The target is a DUF5615 domain-containing protein from the cyanobacterium Microcystis, with the sequence: MSEWGIAKMLSFLLDEHISPTVAEQISRKRPEILIFPLITWQEGRYLADSDEIVLKAATEAQLTLVTYDQNTIPPLLCEWGEAQKSHSGVIFIDYQSIPPSNFGLLIRSLLALWDLQGKQDWTNRLVYLKPKI

The binder is a nanobody (VHH), which starts from the sequence: EVQLVESGGRLVRTGGSLRLSCAASGSTSSIVRMGWFRQAPGKEREVVALIQSYPGSAWHADFVKGRFTISRDNAKNTVYLQMNSLKPEDTAVYYCAAEGLPLSLDYWGQGTQVTVSS

Predicted complex (target, then binder):
Amino acid sequence: MSEWGIAKMLSFLLDEHISPTVAEQISRKRPEILIFPLITWQEGRYLADSDEIVLKAATEAQLTLVTYDQNTIPPLLCEWGEAQKSHSGVIFIDYQSIPPSNFGLLIRSLLALWDLQGKQDWTNRLVYLKPKI
Amino acid sequence: EVQLVESGGRLVRTGGSLRLSCAASGSTSSIVRMGWFRQAPGKEREVVALIQSYPGSAWHADFVKGRFTISRDNAKNTVYLQMNSLKPEDTAVYYCAAEGLPLSLDYWGQGTQVTVSS
Repeated sequence: MSEWGIAKMLSFLLDEHISPTVAEQISRKRPEILIFPLITWQEGRYLADSDEIVLKAATEAQLTLVTYDQNTIPPLLCEWGEAQKSHSGVIFIDYQSIPPSNFGLLIRSLLALWDLQGKQDWTNRLVYLKPKI
Repeated sequence: EVQLVESGGRLVRTGGSLRLSCAASGSTSSIVRMGWFRQAPGKEREVVALIQSYPGSAWHADFVKGRFTISRDNAKNTVYLQMNSLKPEDTAVYYCAAEGLPLSLDYWGQGTQVTVSS
């Protein structure tokens, strides 16, 4: 089967609570998936920045933010919607259902999401990541 | 800016082999992925193979698996496409492409013609 259209697929930016190991393992298993950990992204340029600066940088890079932060990101997204500002999507993770220390579960869950919804338009899209046991 | 220069396209017989090269120059540190695309006359351009800059993982389209291999020489900033067991259906212009951060723009080479005769 042709892999035409891969260049417009879901691409991830993992927030600082997610180990770079997750990105590295996904990249090795699935080379067609672009995934970057915030910790090392652009030599750590954004690691200490506010959530809004991170969200803006992710959007400019056309990366979908993967985050455990369900407290400060949602109010920012409401403000952006009111201001007619677009983003490249956000994937929220619940700490208790997918702990950041469980690399295997997190990797399987991200891959399942990519396989099911990776070709969709991720502009302004918000998704809660479902655990894939 | 990144400049991509392909080379190696030529006429070969069915069953033959060919190696394409793509040399990248300029601001290459921003490149996160490179690849090969092809376009046959009257058809849409299609992805053939991709290689990530780090960790160097390669992906190949199903229609070339087992026959084509993408590889990278990091020291030379050069990506290769080894093409074996060539078929007339592989006749196309082959383009080298690179993706950088931000992902808003792709870089493309001029293309190199590969023709596979019966």

The target site comprises the N-terminal loop around W4 and I6, helical residues including A23, E24 and S27, a loop and strand running from R30 to P37, and nearby S11, T40, W41 and E60 to L63. Numbering is sequential along each chain and follows no antibody scheme. All structures and effects on binding are computed, and none has been tested by experiment. Each mutant carries a substitution in the binder and is compared with its parent, the running best.

The first mutant is L101F in CDR3. The leucine has no assignable contacts, because the starting design cannot be placed reliably on the target. With L101F in place, the target is predicted to be engaged better, and the substitution is kept. The phenylalanine lies against target F36, W41, A61 and L63, a hydrophobic patch where a broad ring plausibly anchors the loop.

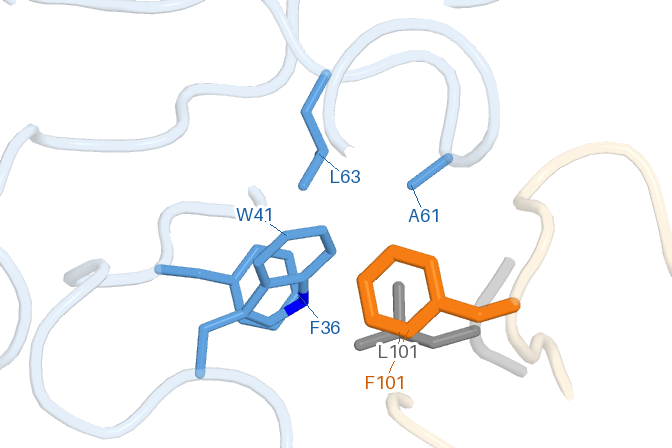
L101F beside target F36, W41, A61 and L63, with the old side chain gray, the new one orange and target residues blue. Here and below, any dashes link polar atoms that lie close in one sampled model; a bond that most other predictions lack is treated as absent in the text.

E99P replaces a CDR3 glutamate that rests on target W4. Relative to the running best, it weakens the modelled association, and the glutamate stays. The binder no longer settles in a dependable orientation, perhaps because proline constrains the loop and offers W4 less side chain.

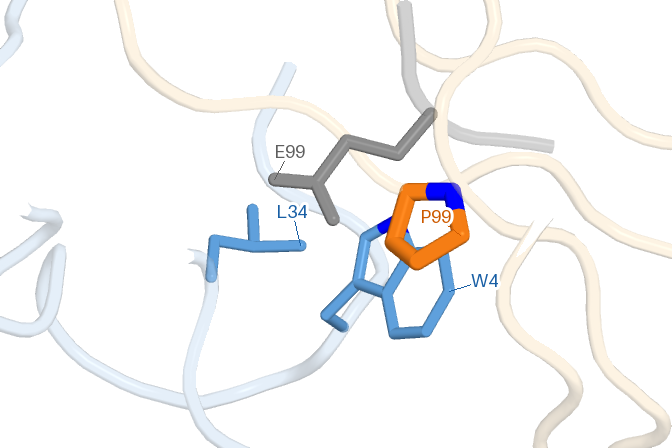
E99P laid onto the earlier design's pose, with target W4 and L34.

L103W enlarges a CDR3 leucine that contacts target L34. In silico, it should lower affinity sharply, and it is discarded. No trustworthy complex emerges, so the cause is uncertain, but the rigid indole may be too wide for this position.

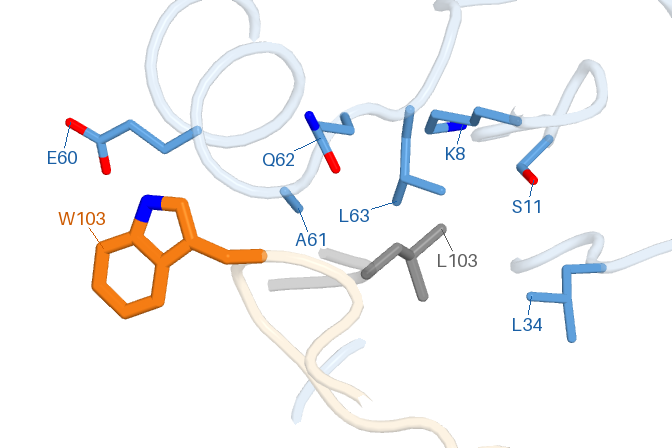
L103W laid onto the earlier design's pose, near target S11, L34, Q62 and L63.

R33N shortens a CDR1 arginine that touches target L34 and hydrogen-bonds to the backbone of target E32. When it comes to this mutant, predicted binding gets much worse, and the arginine is retained. The binder's placement becomes uncertain, possibly because asparagine cannot reach as far across the interface.

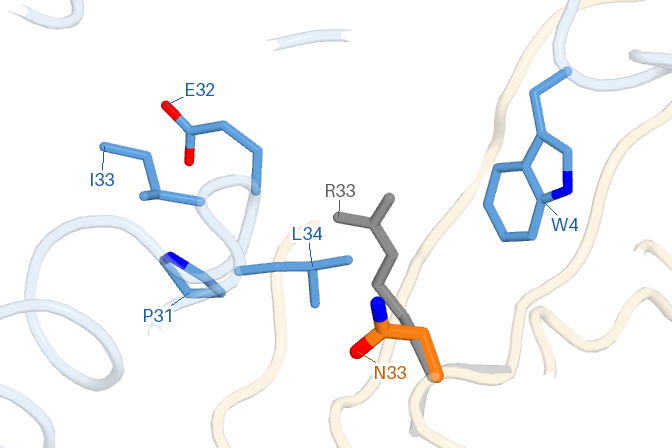
R33N laid onto the earlier design's pose, with target W4 and P31 to L34.

L50Y alters a CDR2 leucine lying against target W4. The computed binding call is a gain, and L50Y joins L101F in the running best. The tyrosine touches both W4 and E32, and its polar-tipped ring probably suits this mixed surface. Neighbouring contacts shift too: binder Q52 moves its packing from target P31 to L34, while binder Y54 and S57 meet target P37 and S27, respectively. Binder V32 leaves target F36, and binder R33 loses its bond to target E32.

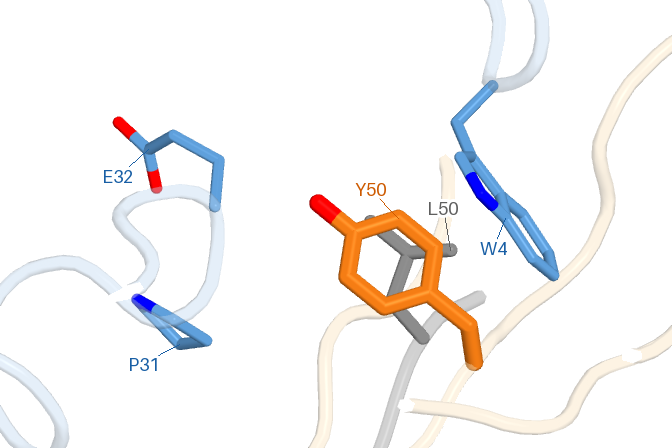
L50Y with target W4, P31 and E32.

S57L replaces a CDR2 serine that touches target S27 and P31 and hydrogen-bonds to the S27 backbone. The mutant's predicted affinity decreases greatly, and it is set aside. It has no reliable binding geometry. Leucine lacks the bonding hydroxyl and probably crowds a closely fitted spot.

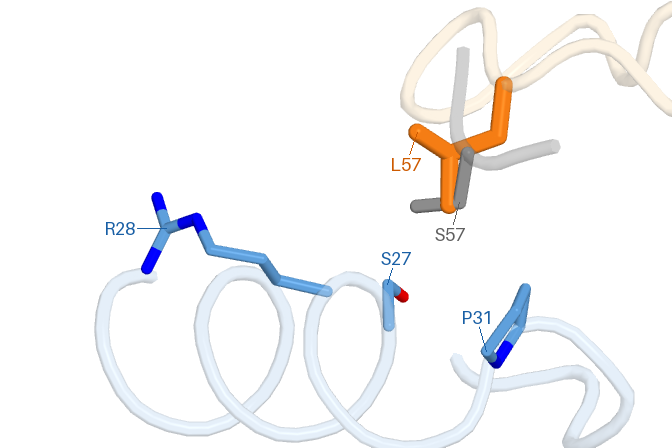
S57L with target S27, R28 and P31.

Q52F changes a CDR2 glutamine that rests on target L34 and hydrogen-bonds to the backbone of target P31 and I33. With Q52F in place, modelled engagement is far poorer than for the running best, so the glutamine remains. No well-defined complex is obtained. A phenyl ring cannot replace the amide's hydrogen bonds, which likely leaves the target backbone without partners.

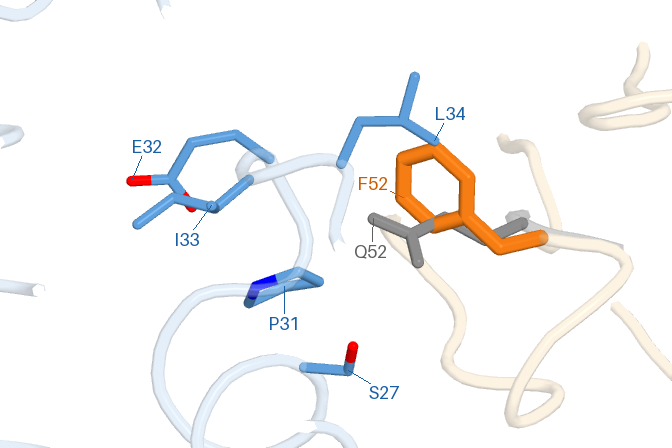
Q52F with target S27 and P31 to L34.

R33Y returns to the CDR1 arginine, which now lies against target W4 and L34. Relative to the running best, it greatly weakens the predicted association and is dropped. The binder again cannot be placed with confidence. Since neither asparagine nor tyrosine serves, the position may depend on arginine's flexible reach, its charge or both.

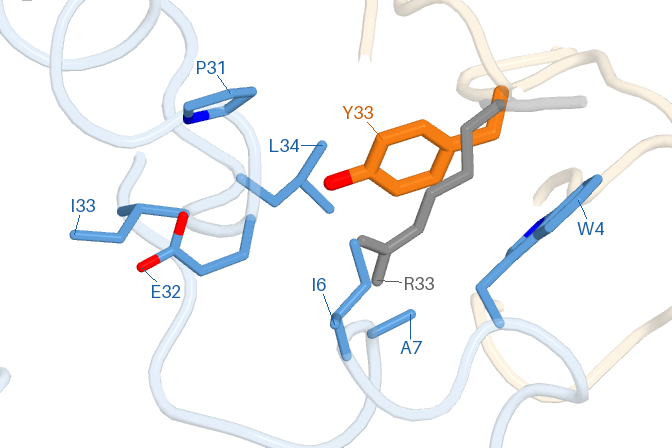
R33Y near target W4, I6, E32 and L34.

P55F replaces a CDR2 proline that contacts target S27. In silico, it should raise affinity, and it is carried forward. The phenylalanine spreads over target A23, E24, S27 and P37, probably burying more surface between helix and strand. New hydrogen bonds also link binder Q52 to target S27, and binder Y54 to the backbone and side chain of target T40.

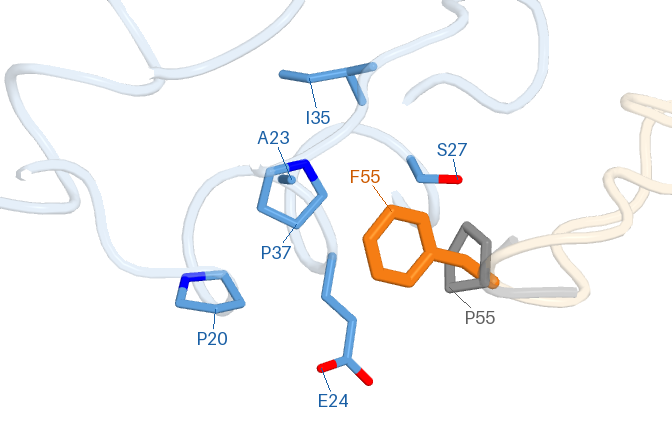
P55F near target A23, E24, S27 and P37.

P102L changes a CDR3 proline that only grazes target E60. Here, predicted binding gets much worse, and the proline is kept. The leucine does rest on E60, and binder F55 reaches target I35, but binder L103 leaves target L34. The proline may therefore matter mainly for the shape it gives the loop.

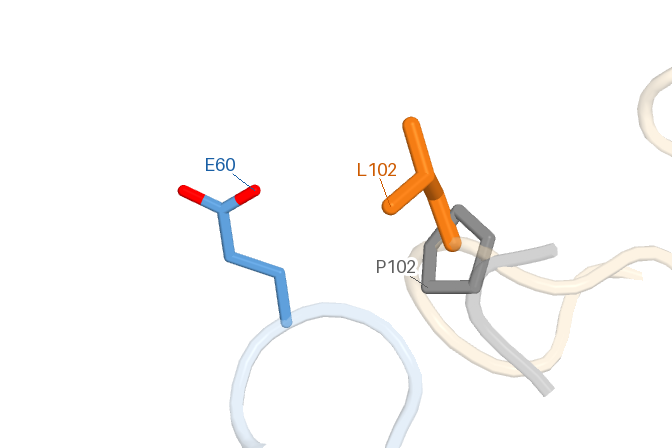
P102L with target E60.

M34W enlarges a CDR1 methionine in marginal contact with target W4. The computed binding call is essentially no change, so the running best stands. Tryptophan is just as peripheral, which may explain the tolerance. Elsewhere, binder V32 trades target L34 for F36, binder Y50 meets target I6, and the backbone of binder L103 bonds to target Q62, without evident net benefit.

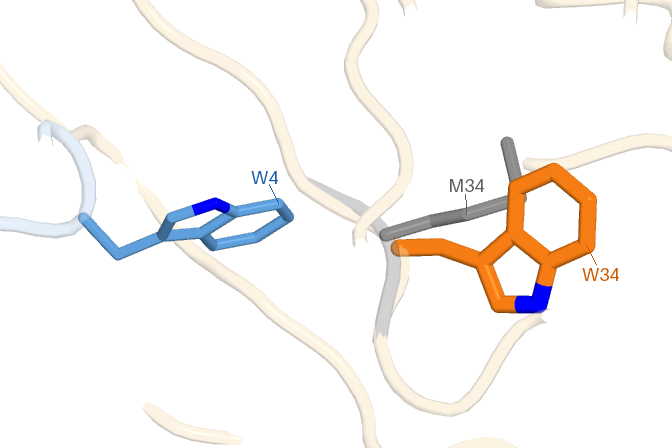
M34W with target W4.

L103R puts a charge in place of the CDR3 leucine that touches target L34. The mutant's predicted affinity is roughly maintained, and it is not adopted. The arginine lies along target Q62, hydrogen-bonding to its backbone and to target S11. Binder R33 and F55 gain contacts with target I6 and I35, respectively, while binder F101 loses target L63. Unlike tryptophan, a flexible arginine can apparently find polar partners that offset the lost packing.

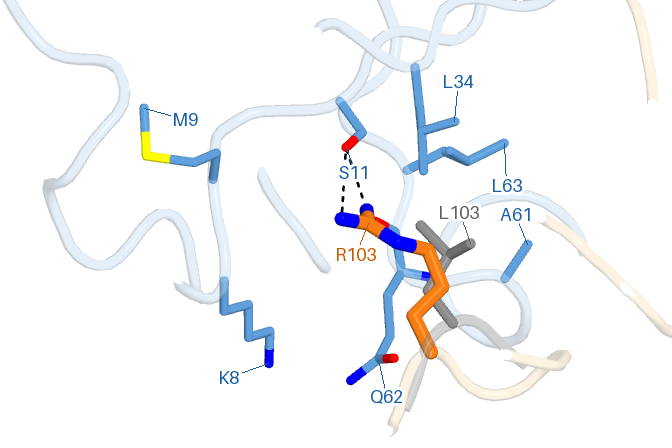
L103R near target S11, L34, Q62 and L63.

W59I shrinks a CDR2 tryptophan that rests on target P31. With W59I in place, the target is expected to be engaged less well, and the tryptophan stays. Isoleucine touches target P31 and E32, and binder V32 regains target F36, but binder Y50 leaves E32 and binder Q52 loses its bond to target S27. The large ring may help hold its CDR2 neighbours in position.

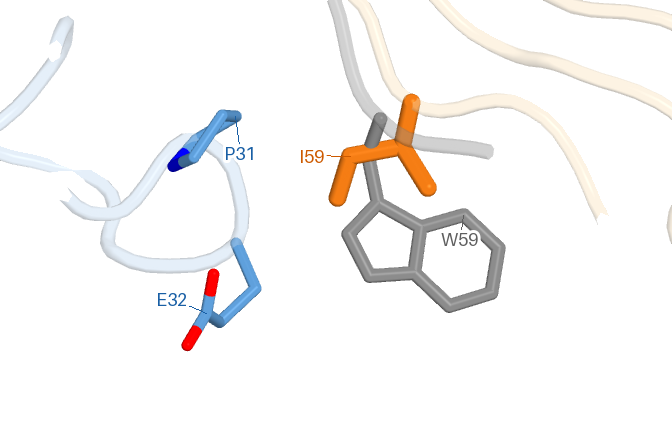
W59I with target P31 and E32.

E99L revisits the CDR3 glutamate, which now hydrogen-bonds to target S2 as well as touching W4. Relative to the running best, it strengthens the modelled association and is kept. Leucine contacts target W4 and I6, and probably suits this nonpolar pair without restricting the backbone as proline does. Binder L103 and R33 also reach I6, and R33 recovers its bond to the target E32 backbone while leaving target L34.

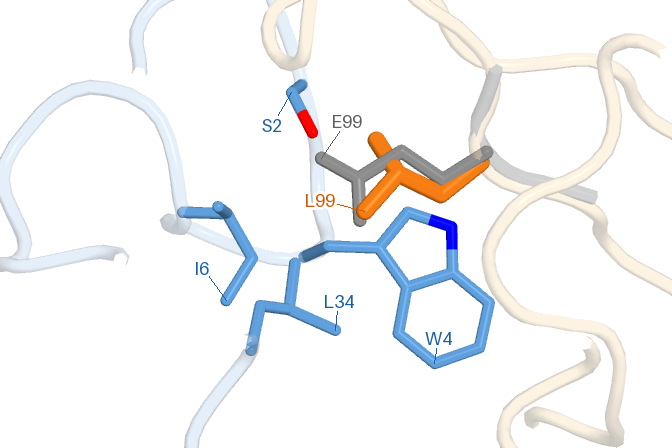
E99L with target S2, W4, I6 and L34.

L99F puts a ring in place of that leucine, which sits against target W4 and I6. In silico, it should lower affinity, so the leucine remains. Phenylalanine keeps W4, but both it and binder L103 lack contact with I6. Binder R45 gains a salt bridge to target E3, and binder D106 shifts a hydrogen bond from the E3 backbone to W4. The ring seems to rearrange the target's N-terminal loop at the expense of close packing.

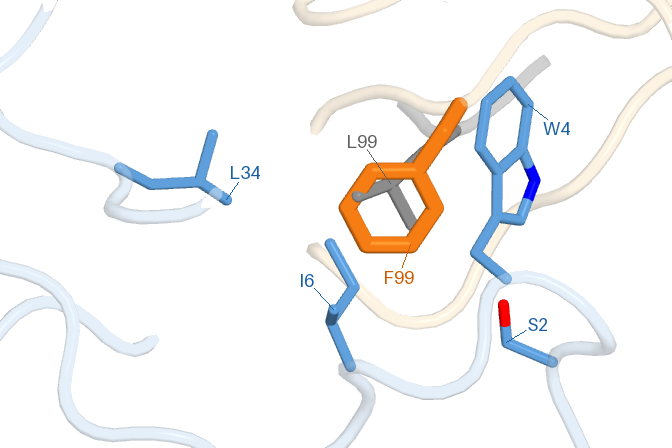
L99F with target S2, W4, I6 and L34.

F101Y adds a hydroxyl to the CDR3 ring that now contacts target F36, A61 and L63. For this mutant, predicted binding stays about where it was, and the phenylalanine is retained. Tyrosine keeps A61 and hydrogen-bonds to target W41, which may balance the loss of F36, L63 and the bond from binder Q52 to target S27.

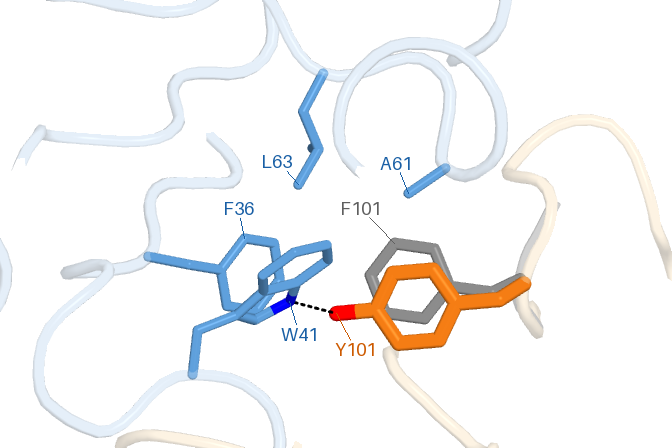
F101Y with target F36, W41, A61 and L63.

The best design overall is L50Y/P55F/E99L/L101F. It is predicted to bind far better than the starting nanobody, although its interface is modelled with only moderate confidence. Its sequence is: EVQLVESGGRLVRTGGSLRLSCAASGSTSSIVRMGWFRQAPGKEREVVAYIQSYFGSAWHADFVKGRFTISRDNAKNTVYLQMNSLKPEDTAVYYCAALGFPLSLDYWGQGTQVTVSS

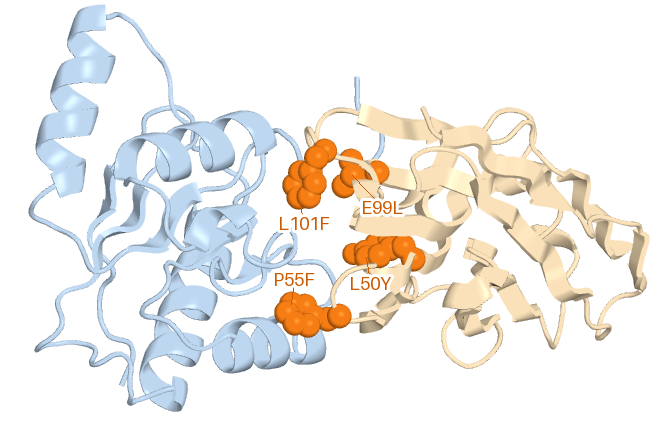
The whole final complex, with the target pale blue, the binder pale orange and the side chains of L50Y/P55F/E99L/L101F as orange spheres.

The predictions favor a binder that covers this target's nonpolar patches with well-fitted side chains. An aromatic ring at binder position 101, phenylalanine or tyrosine, suits the patch around target A61, and phenylalanine at 55 spans from the target helix to P37. Around target W4, the preference is for tyrosine at 50 and leucine at 99, the latter also reaching target I6. Between these patches, the models favor keeping binder R33, Q52 and S57, which hydrogen-bond to the target backbone, along with W59 and P102, which may support their neighbours.

Binder position 34 tolerates tryptophan and position 103 arginine, without predicted gain. The predictions argue against replacing Q52 or S57 with bulky nonpolar groups, and against asparagine or tyrosine at 33, proline or phenylalanine at 99, and tryptophan at 103. Added hydrophobic surface appears to help where it fits and leaves the polar side chains that meet the target backbone in place.